Substitutions in a nanobody against a DUF1876 domain-containing protein

The target is a DUF1876 domain-containing protein from Micromonosporaceae: MVTKQWHVDVVVDDTDGRTYAEARLDTGGPKPITGRGRARVSPMDEDIPAIGAELAAARALTDLGYRLLLTAAGDIQAVTHEPVRLTH

Starting nanobody, numbered sequentially along the chain: EVQLVESGGGVVQPGGSLRLSCAASGSVSDENIFAWYRQAPGKQRELVALINNIGKIYSADSVKGRFTISRVNAKDTVYLQMNSLRPEDTALYYCYMLQLAFFELREYWGQGTLVTVSS

A model of the two together, with the target as the first chain:
């Protein structure tokens, strides 16, 4: 059995009520796959800062998932030589 | 929506070169795949070359070493440099884009540009 292990780095930056997150995954390609997410606390909404980090990180990981799916679609086309149909 | 416009097709002698261009316009996202497909008369459409969202490139065995796909991200433009053209490369060449928008993968096709390699 061969197990492939990947590592995702998530960096979260919170400045002036705006939270940005970046999730990076290196699958061995020319560049890492990078997902991004943001969250903003409204001036009239005094949310806890940790919630902004959670939202931004979750959005970055979700974005990463879709960008990884796009990468897989390209790899599938390279093998099948046909346009993909992704129903998952 | 997105529109793809191909250009650069024409008639060329065997051994010649052409460069195809495809410009994407409209609601183009920051993450996409471009490819060139071709269809010769009476044949199925086939993948020629693909460049994915992280810069990985595929070329069909029939065109390896002769065709090169490249892109200019700032203009959402992709090229196919075709060298050492052969009569069997005669086909209608389609630009293809697959992009991520609104949590969906959506595909787009150009109208095609004709390449004729006269023997």
């Amino acid at each position: 059995m061969v197990t492939k292990q990947w590592h995702v780095d998530v960096v979260v930056d919170d400045t002036d009520g705006r939270t940005y997150a970046e999730a990076r995954l290196d699958t061995g390609g020319p560049k890492p796959i990078t997902g991004r997410g943001r969250a903003r606390v409204s001036p009239m909404d005094e949310d806890i800062p940790a919630i902004g980090a959670e939202l931004a990180a979750a959005r970055a990981l979700t974005d990463l998932g879709y960008r990884l799916l796009l990468t897989a679609a390209g790899d599938i086309q390279a093998v099948t030589h046909e346009p993909v149909r992704l129903t998952h | 929506e997105v529109q793809l416009v191909e250009s650069g097709g024409g008639v060329v002698q065997p051994g010649g070169s052409l460069r195809l261009s495809c410009a994407a316009s409209g609601s183009v996202s920051d993450e996409n795949i471009f490819a060139w497909y071709r269809q010769a008369p009476g044949k199925q459409r086939e993948l020629v070359a693909l460049i994915n969202n992280i810069g990985k490139i595929y070329s069909a065995d029939s065109v390896k070493g002769r065709f090169t796909i490249s892109r200019v991200n700032a203009k959402d433009t992709v090229y196919l440099q075709m060298n050492s053209l052969r009569p069997e490369d005669t086909a209608l060449y389609y630009c293809y884009m697959l992009q991520l928008a609104f949590f969906e993968l959506r595909e787009y096709w150009g109208q095609g540009t004709l390449v004729t390699v006269s023997s």

Every structure and binding effect described here is a computational prediction, not a measurement.

Trial 1. The Ile33Tyr, Asn53Phe and Glu107Leu substitutions reduce predicted affinity relative to the starting design, which remains the template, meaning the best design so far. In the binder's CDR2, Asn53 hydrogen-bonds to target Thr71 and the backbone of target Arg67. Phenylalanine rests against the same helix but can form neither bond. That loss may outweigh the new hydrogen bond from Tyr33 in CDR1 to target Gln77. Binder position 107 only grazes the target either way.

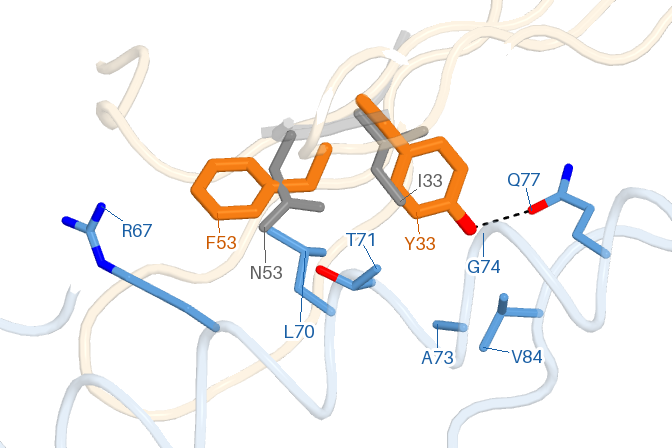
Asn53Phe and Ile33Tyr near target Arg67, Leu70, Thr71 and Gln77, with old side chains gray, new ones orange and target residues blue. In every panel, a dashed line is a polar contact in that particular model; only those that persist from model to model count as bonds in the text.

Trial 2. Asn52Lys, Gly55Tyr and Phe103Pro are expected to weaken the complex greatly. In the template, the small CDR2 residues Asn52 and Gly55 skim the target, while Phe103 in CDR3 lies against target Tyr66. The variant cannot be placed reliably, so its contacts are unknown. Larger side chains might crowd CDR2, and proline might distort CDR3.

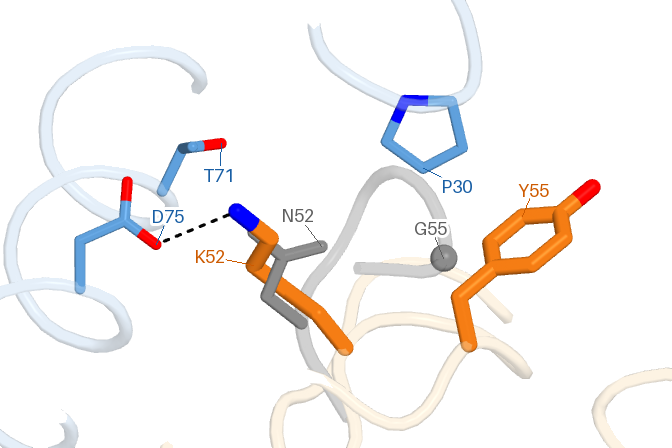
Asn52Lys and Gly55Tyr with target Pro30, Thr71 and Asp75.

Trial 3. The variant with Leu50Gln, Phe103Gly, Arg106Phe and Glu107Pro is predicted to perform better than the template, and replaces it. Leu50 in CDR2 simply rests against target Gly74 and Gln77, whereas glutamine hydrogen-bonds to the backbone of the first and to the second. An amide plausibly suits this polar spot better than a hydrocarbon, although the trial does not isolate it. In CDR3, Gly103 gives up most of the contact with target Tyr66, and neither Phe106 nor Pro107 makes a lasting contact.

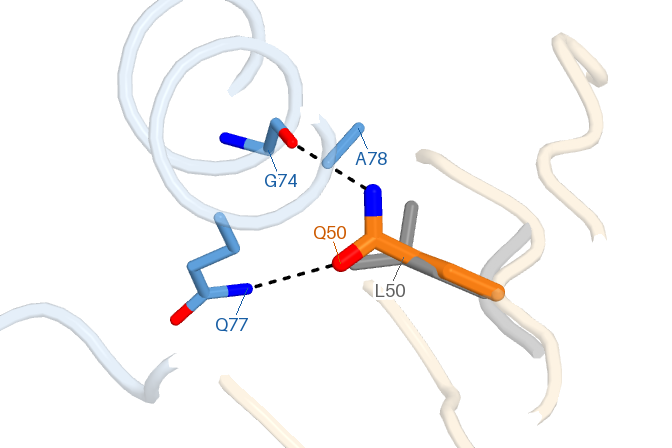
Leu50Gln with target Gly74, Gln77 and Ala78.

Trial 4. The Glu31Asp, Ile33Val and Lys56Arg substitutions are roughly neutral with respect to predicted affinity, so the template stays. Each conserves its chemistry and its role. Binder Asp31 keeps the salt bridge to target Arg67, binder Val33 still meets target Leu70, and binder Arg56 still lies against target Pro30 while pairing with target Asp75.

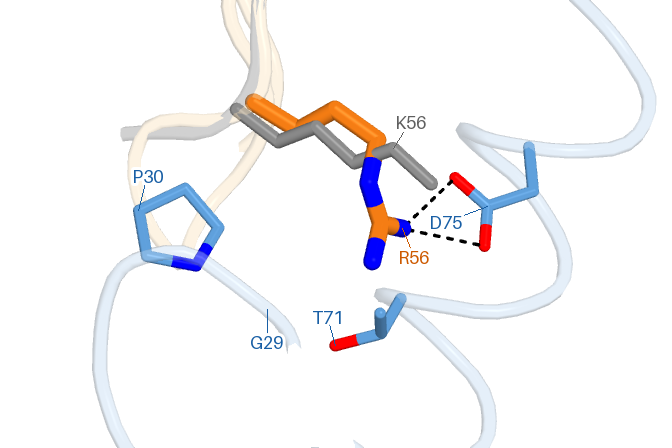
Lys56Arg with target Pro30 and Asp75.

Trial 5. Glu31Asp, Asn32Thr and Gln99Lys are expected to strengthen the complex, and all are carried forward. Binder Asp31 here loses the salt bridge to target Arg67, but its neighbor Asp30 gains a backbone hydrogen bond to that arginine and a salt bridge to target Arg36. Binder position 32 only brushes target Leu70, and position 99 has no stable contact, before or after. The benefit may therefore be indirect, with CDR1 settling so that Asp30 engages both arginines.

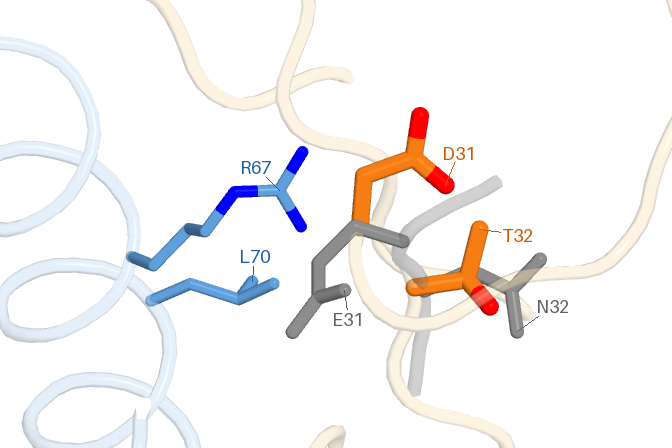
Glu31Asp and Asn32Thr with target Arg67 and Leu70.

Trial 6. The Ile54Gly, Tyr96Leu and Leu100Phe variant is predicted to perform far worse than the template. It yields no dependable model of the complex, leaving only the old contacts as clues. Glycine removes the side chain that meets target Pro30, Lys31 and Ile33, and leucine lacks the hydroxyl with which binder Tyr96 can bond to target Gln77. Phenylalanine adds bulk where binder Leu100 already fits against target Tyr66 and Arg67.

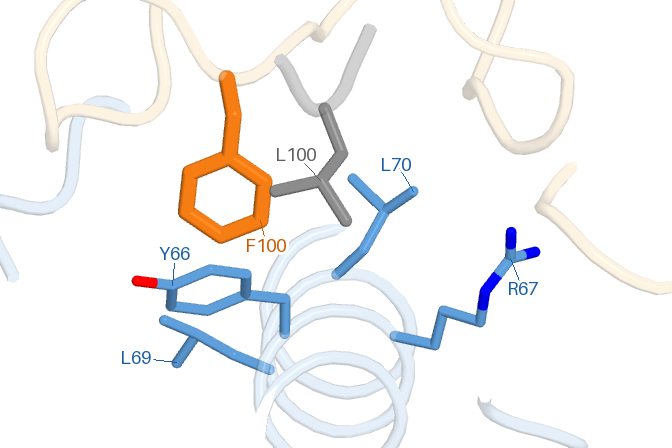
Leu100Phe with target Tyr66, Arg67 and Leu70.

Trial 7. The Ile54Trp, Tyr58Val and Gly103His substitutions sharply reduce predicted affinity. Tryptophan keeps isoleucine's partners and also reaches target Gly29 and Thr71, while histidine meets target Tyr66. However, valine loses the packing and hydrogen bond that binder Tyr58 makes with target His81, and binder Asn53 releases the backbone of target Arg67. Added contacts need not mean a better fit, as the large indole may shift CDR2.

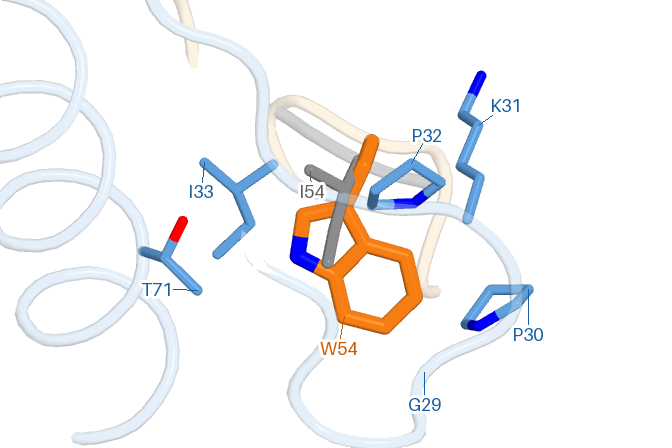
Ile54Trp with target Gly29, Pro30, Lys31, Ile33 and Thr71.

Trial 8. Ile33Val, Gln50Leu, Lys56Arg and Pro107Glu are expected to weaken the complex. Returning binder position 50 to leucine removes its hydrogen bonds to target Gly74 and Gln77, although binder Tyr37 regains one to the latter. The valine and arginine keep the existing contacts, as in trial 4, and the glutamate only grazes target Pro83. The missing amide is thus the likeliest cause.

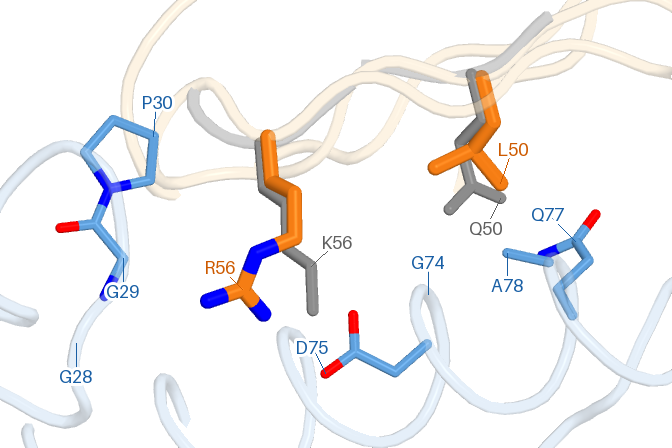
Lys56Arg and Gln50Leu with target Pro30, Gly74, Asp75 and Gln77.

Trial 9. The Gln50Arg, Asn53Ala, Tyr58Phe and Leu100Ser variant is predicted to perform far worse than the template. No trustworthy bound arrangement emerges. The CDR2 changes replace side chains that hydrogen-bond to the target helix and to target His81, while serine shrinks the nonpolar surface facing target Tyr66 and Arg67. Any of these could contribute.

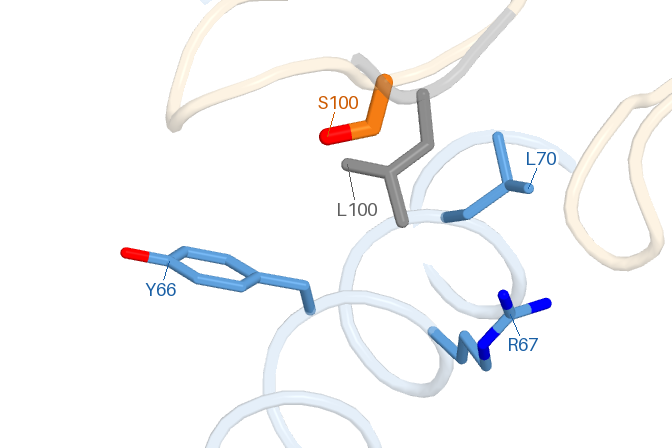
Leu100Ser, overlaid on the template's pose, with target Tyr66, Arg67 and Leu70.

Trial 10. The Gln50Leu, Lys56Arg and Glu104Pro substitutions reduce predicted affinity. Leucine again touches the target helix without hydrogen bonding, and this time arginine loses lysine's salt bridge to target Asp75. Target Gln77 gains a bond from binder Tyr37 but loses one from binder Tyr96. Binder position 104 has no persistent contact in either form, which points toward the CDR2 changes.

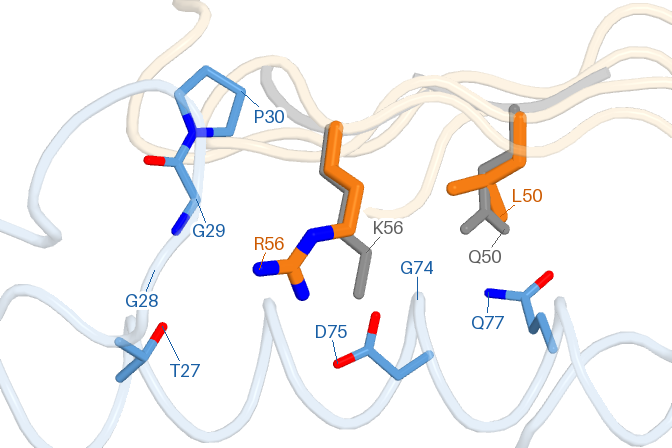
Gln50Leu and Lys56Arg with target Pro30, Gly74, Asp75 and Gln77.

Trial 11. Thr32Asn, Ile33Val, Gln50Leu and Lys56Arg are expected to weaken the complex. Arginine holds on to target Asp75 and valine to target Leu70, but the hydrogen bonds of binder Gln50 disappear. Binder Asp30 also loses the interactions it gained in trial 5, while binder Asp31 pairs with target Arg67. This reversal suggests that Thr32 helps position CDR1 despite hardly touching the target.

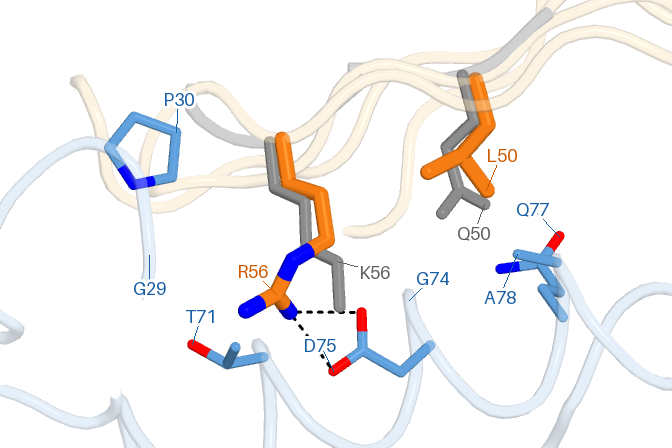
Gln50Leu and Lys56Arg with target Gly74, Asp75, Gln77 and Ala78.

Trial 12. The Ile33Val, Gly55Leu and Ala101Glu variant is predicted to perform better than the template, and takes its place. Where binder Gly55 only brushes target Pro30, leucine lies against target Lys31, whose long side chain offers nonpolar surface as well as charge. Binder Val33 touches target Gly74 in addition to Leu70, and binder position 101 remains without a steady partner. The added packing is a plausible explanation, though no substitution is tested alone.

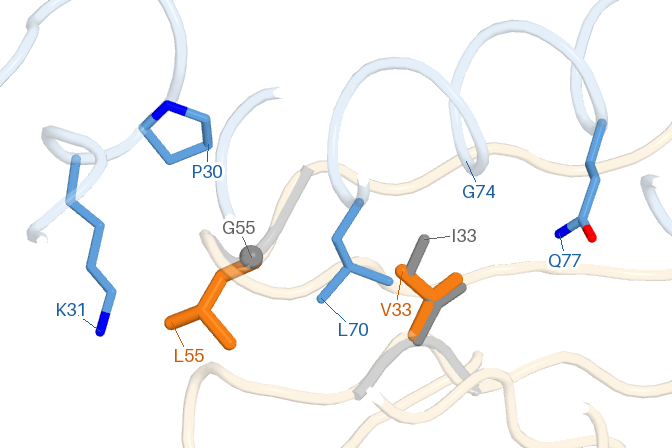
Ile33Val and Gly55Leu with target Pro30, Lys31, Leu70 and Gly74.

Trial 13. The Asp30Tyr, Val33Gln and Tyr58Ile substitutions greatly reduce predicted affinity. The variant's placement is too uncertain to read contacts from. Judging from the template, tyrosine removes the charge that pairs with target Arg36 and Arg67, glutamine brings a polar group beside target Leu70, and isoleucine cannot reproduce the hydrogen bond to target His81.

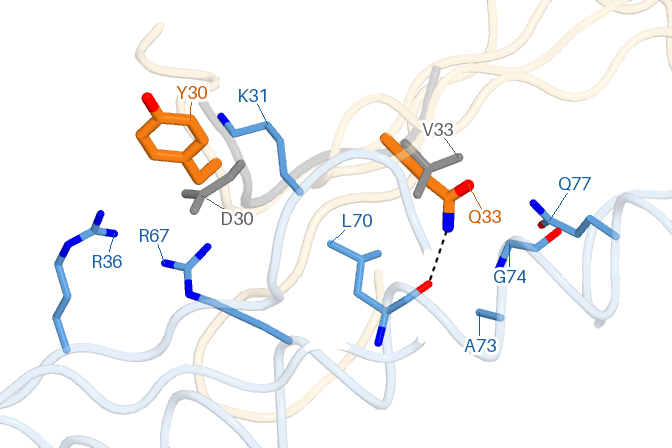
Asp30Tyr and Val33Gln with target Arg36, Arg67, Leu70 and Gly74.

Trial 14. Val33Met, Glu104Val and Leu105Met are expected to leave the strength of the complex about unchanged, and are not kept. Binder Met105 preserves leucine's hydrophobic contacts with target Leu69, Leu70 and Leu86, and adds target Ala73. In exchange, binder Met33 loses target Leu70, and valine drops the contact that Glu104 in this template makes with target His88. Binder Tyr37 takes over from Tyr96 in bonding to target Gln77. Gains and losses appear to cancel.

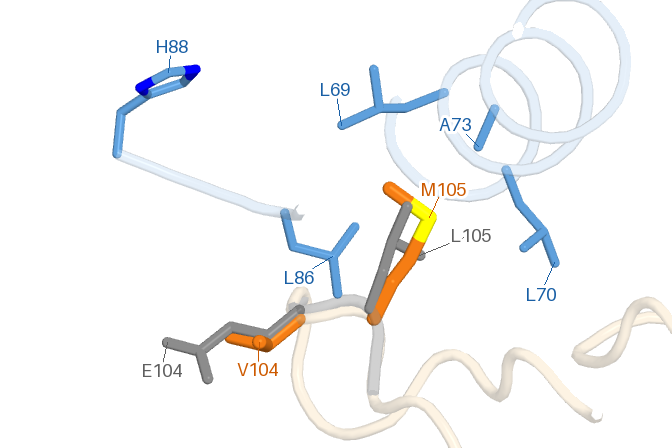
Leu105Met and Glu104Val with target Leu69, Ala73, Leu86 and His88.

Trial 15. The Val33Ala, Ile54Glu and Tyr58Thr variant is predicted to perform far worse than the template. Glutamate puts a charge where isoleucine offers nonpolar packing, and loses target Pro30 and Lys31. The shorter alanine and threonine no longer reach target Gly74 and His81, respectively, and binder Gln50 loses its bond to target Gln77. New contacts, including a backbone hydrogen bond between binder Leu47 and target His81, apparently cannot compensate.

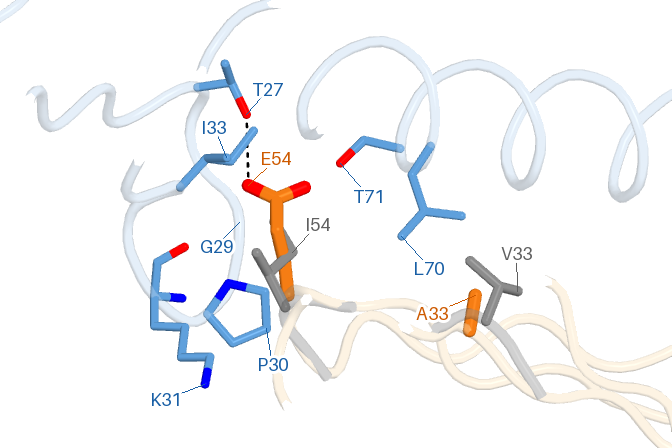
Ile54Glu and Val33Ala with target Pro30, Lys31, Ile33 and Leu70.

Trial 16. The Gln50Leu, Tyr96Thr and Glu104Leu substitutions reduce predicted affinity. Target Gln77 loses its hydrogen bonds from both binder Gln50 and binder Tyr96, and the short threonine scarcely reaches it. Binder Tyr37 forms bonds to target Gln77 and the backbone of target His81, and binder Leu104 spreads over target Leu86, Thr87 and His88. These additions seem to be worth less than the polar network they replace.

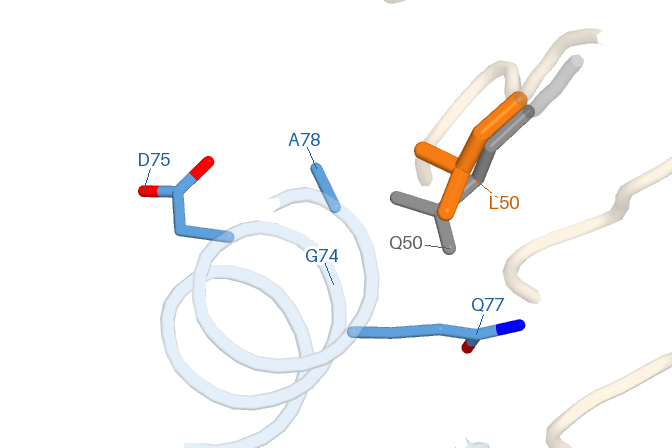
Gln50Leu with target Gly74, Asp75 and Gln77.

Trial 17. Gln50Leu, Lys56Arg and Glu104Pro, the set from trial 10, are expected to weaken the complex on this template too. Arginine now retains the salt bridge to target Asp75, so breaking that bridge is not required for the decline. Proline gives up contact with target His88. Both trials lose the hydrogen bonds of binder Gln50 and Tyr96, again implicating the leucine.

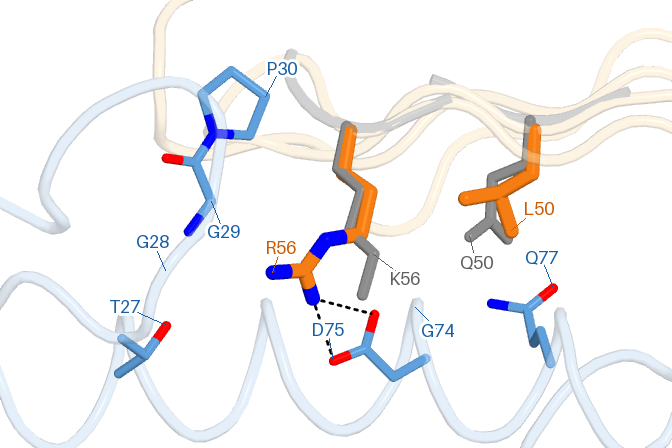
Gln50Leu and Lys56Arg with target Pro30, Gly74, Asp75 and Gln77.

Trial 18. The Thr32Met, Ile54Met and Glu104Phe variant is predicted to perform far worse than the template. Binder Met54 keeps target Ile33 but trades target Pro30 and Lys31 for Thr71, suggesting that shape matters here as well as hydrophobicity. As in trial 11, replacing binder Thr32 coincides with binder Asp30 losing its salt bridge to target Arg36 and its backbone bond to target Arg67. Phenylalanine maintains the contact with target His88.

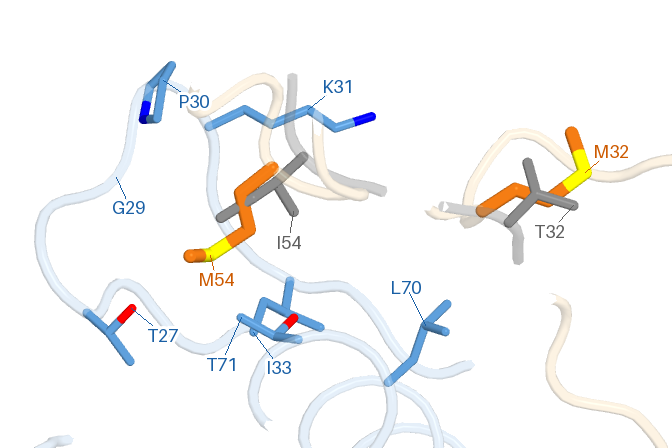
Ile54Met and Thr32Met with target Pro30, Lys31, Ile33, Leu70 and Thr71.

The best design is the trial 12 variant, which has a confidently modelled interface and is predicted to perform far better than the start. It carries Glu31Asp, Asn32Thr, Ile33Val, Leu50Gln, Gly55Leu, Gln99Lys, Ala101Glu, Phe103Gly, Arg106Phe and Glu107Pro.

Its sequence is: EVQLVESGGGVVQPGGSLRLSCAASGSVSDDTVFAWYRQAPGKQRELVAQINNILKIYSADSVKGRFTISRVNAKDTVYLQMNSLRPEDTALYYCYMLKLEFGELFPYWGQGTLVTVSS

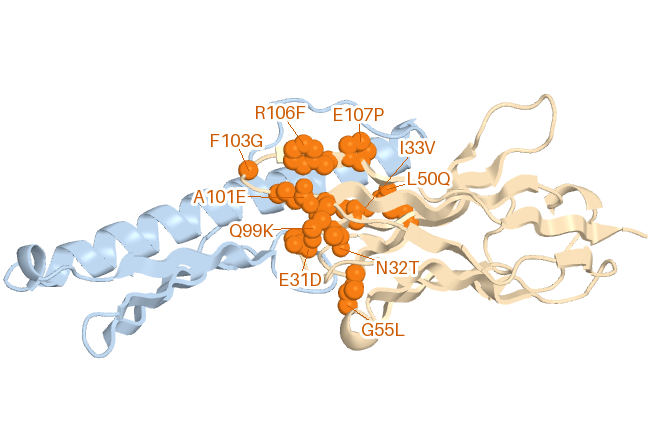
The final complex, with the target pale blue, the binder pale orange and side chains that differ from the start as orange spheres.

Because substitutions always come in groups here, the preferences at each position are inferences. Along the target helix, the predictions favor well-placed polar side chains on the binder: Gln50 for target Gly74 and Gln77, Asn53 for target Thr71, and Tyr96 for target Gln77, with Tyr58 reaching target His81 just beyond. They also favor matched charges, with an acidic binder Asp30 facing target Arg36 and Arg67, apparently supported by binder Thr32, and a basic residue at binder position 56 facing target Asp75.

For packing, the predictions favor aliphatic side chains at binder positions 33, 98, 100 and 105 over the target surface around Tyr66, Leu69 and Leu70. Binder Ile54 and Leu55 cover the target segment from Pro30 to Ile33, and framework Tyr37 and Trp109 meet target Pro83. The predictions disfavor leucine at binder position 50 and bulk gained at the cost of hydrogen bonds. Above all, they argue against replacing binder Ile54 or Tyr58, since every variant that does so fares far worse.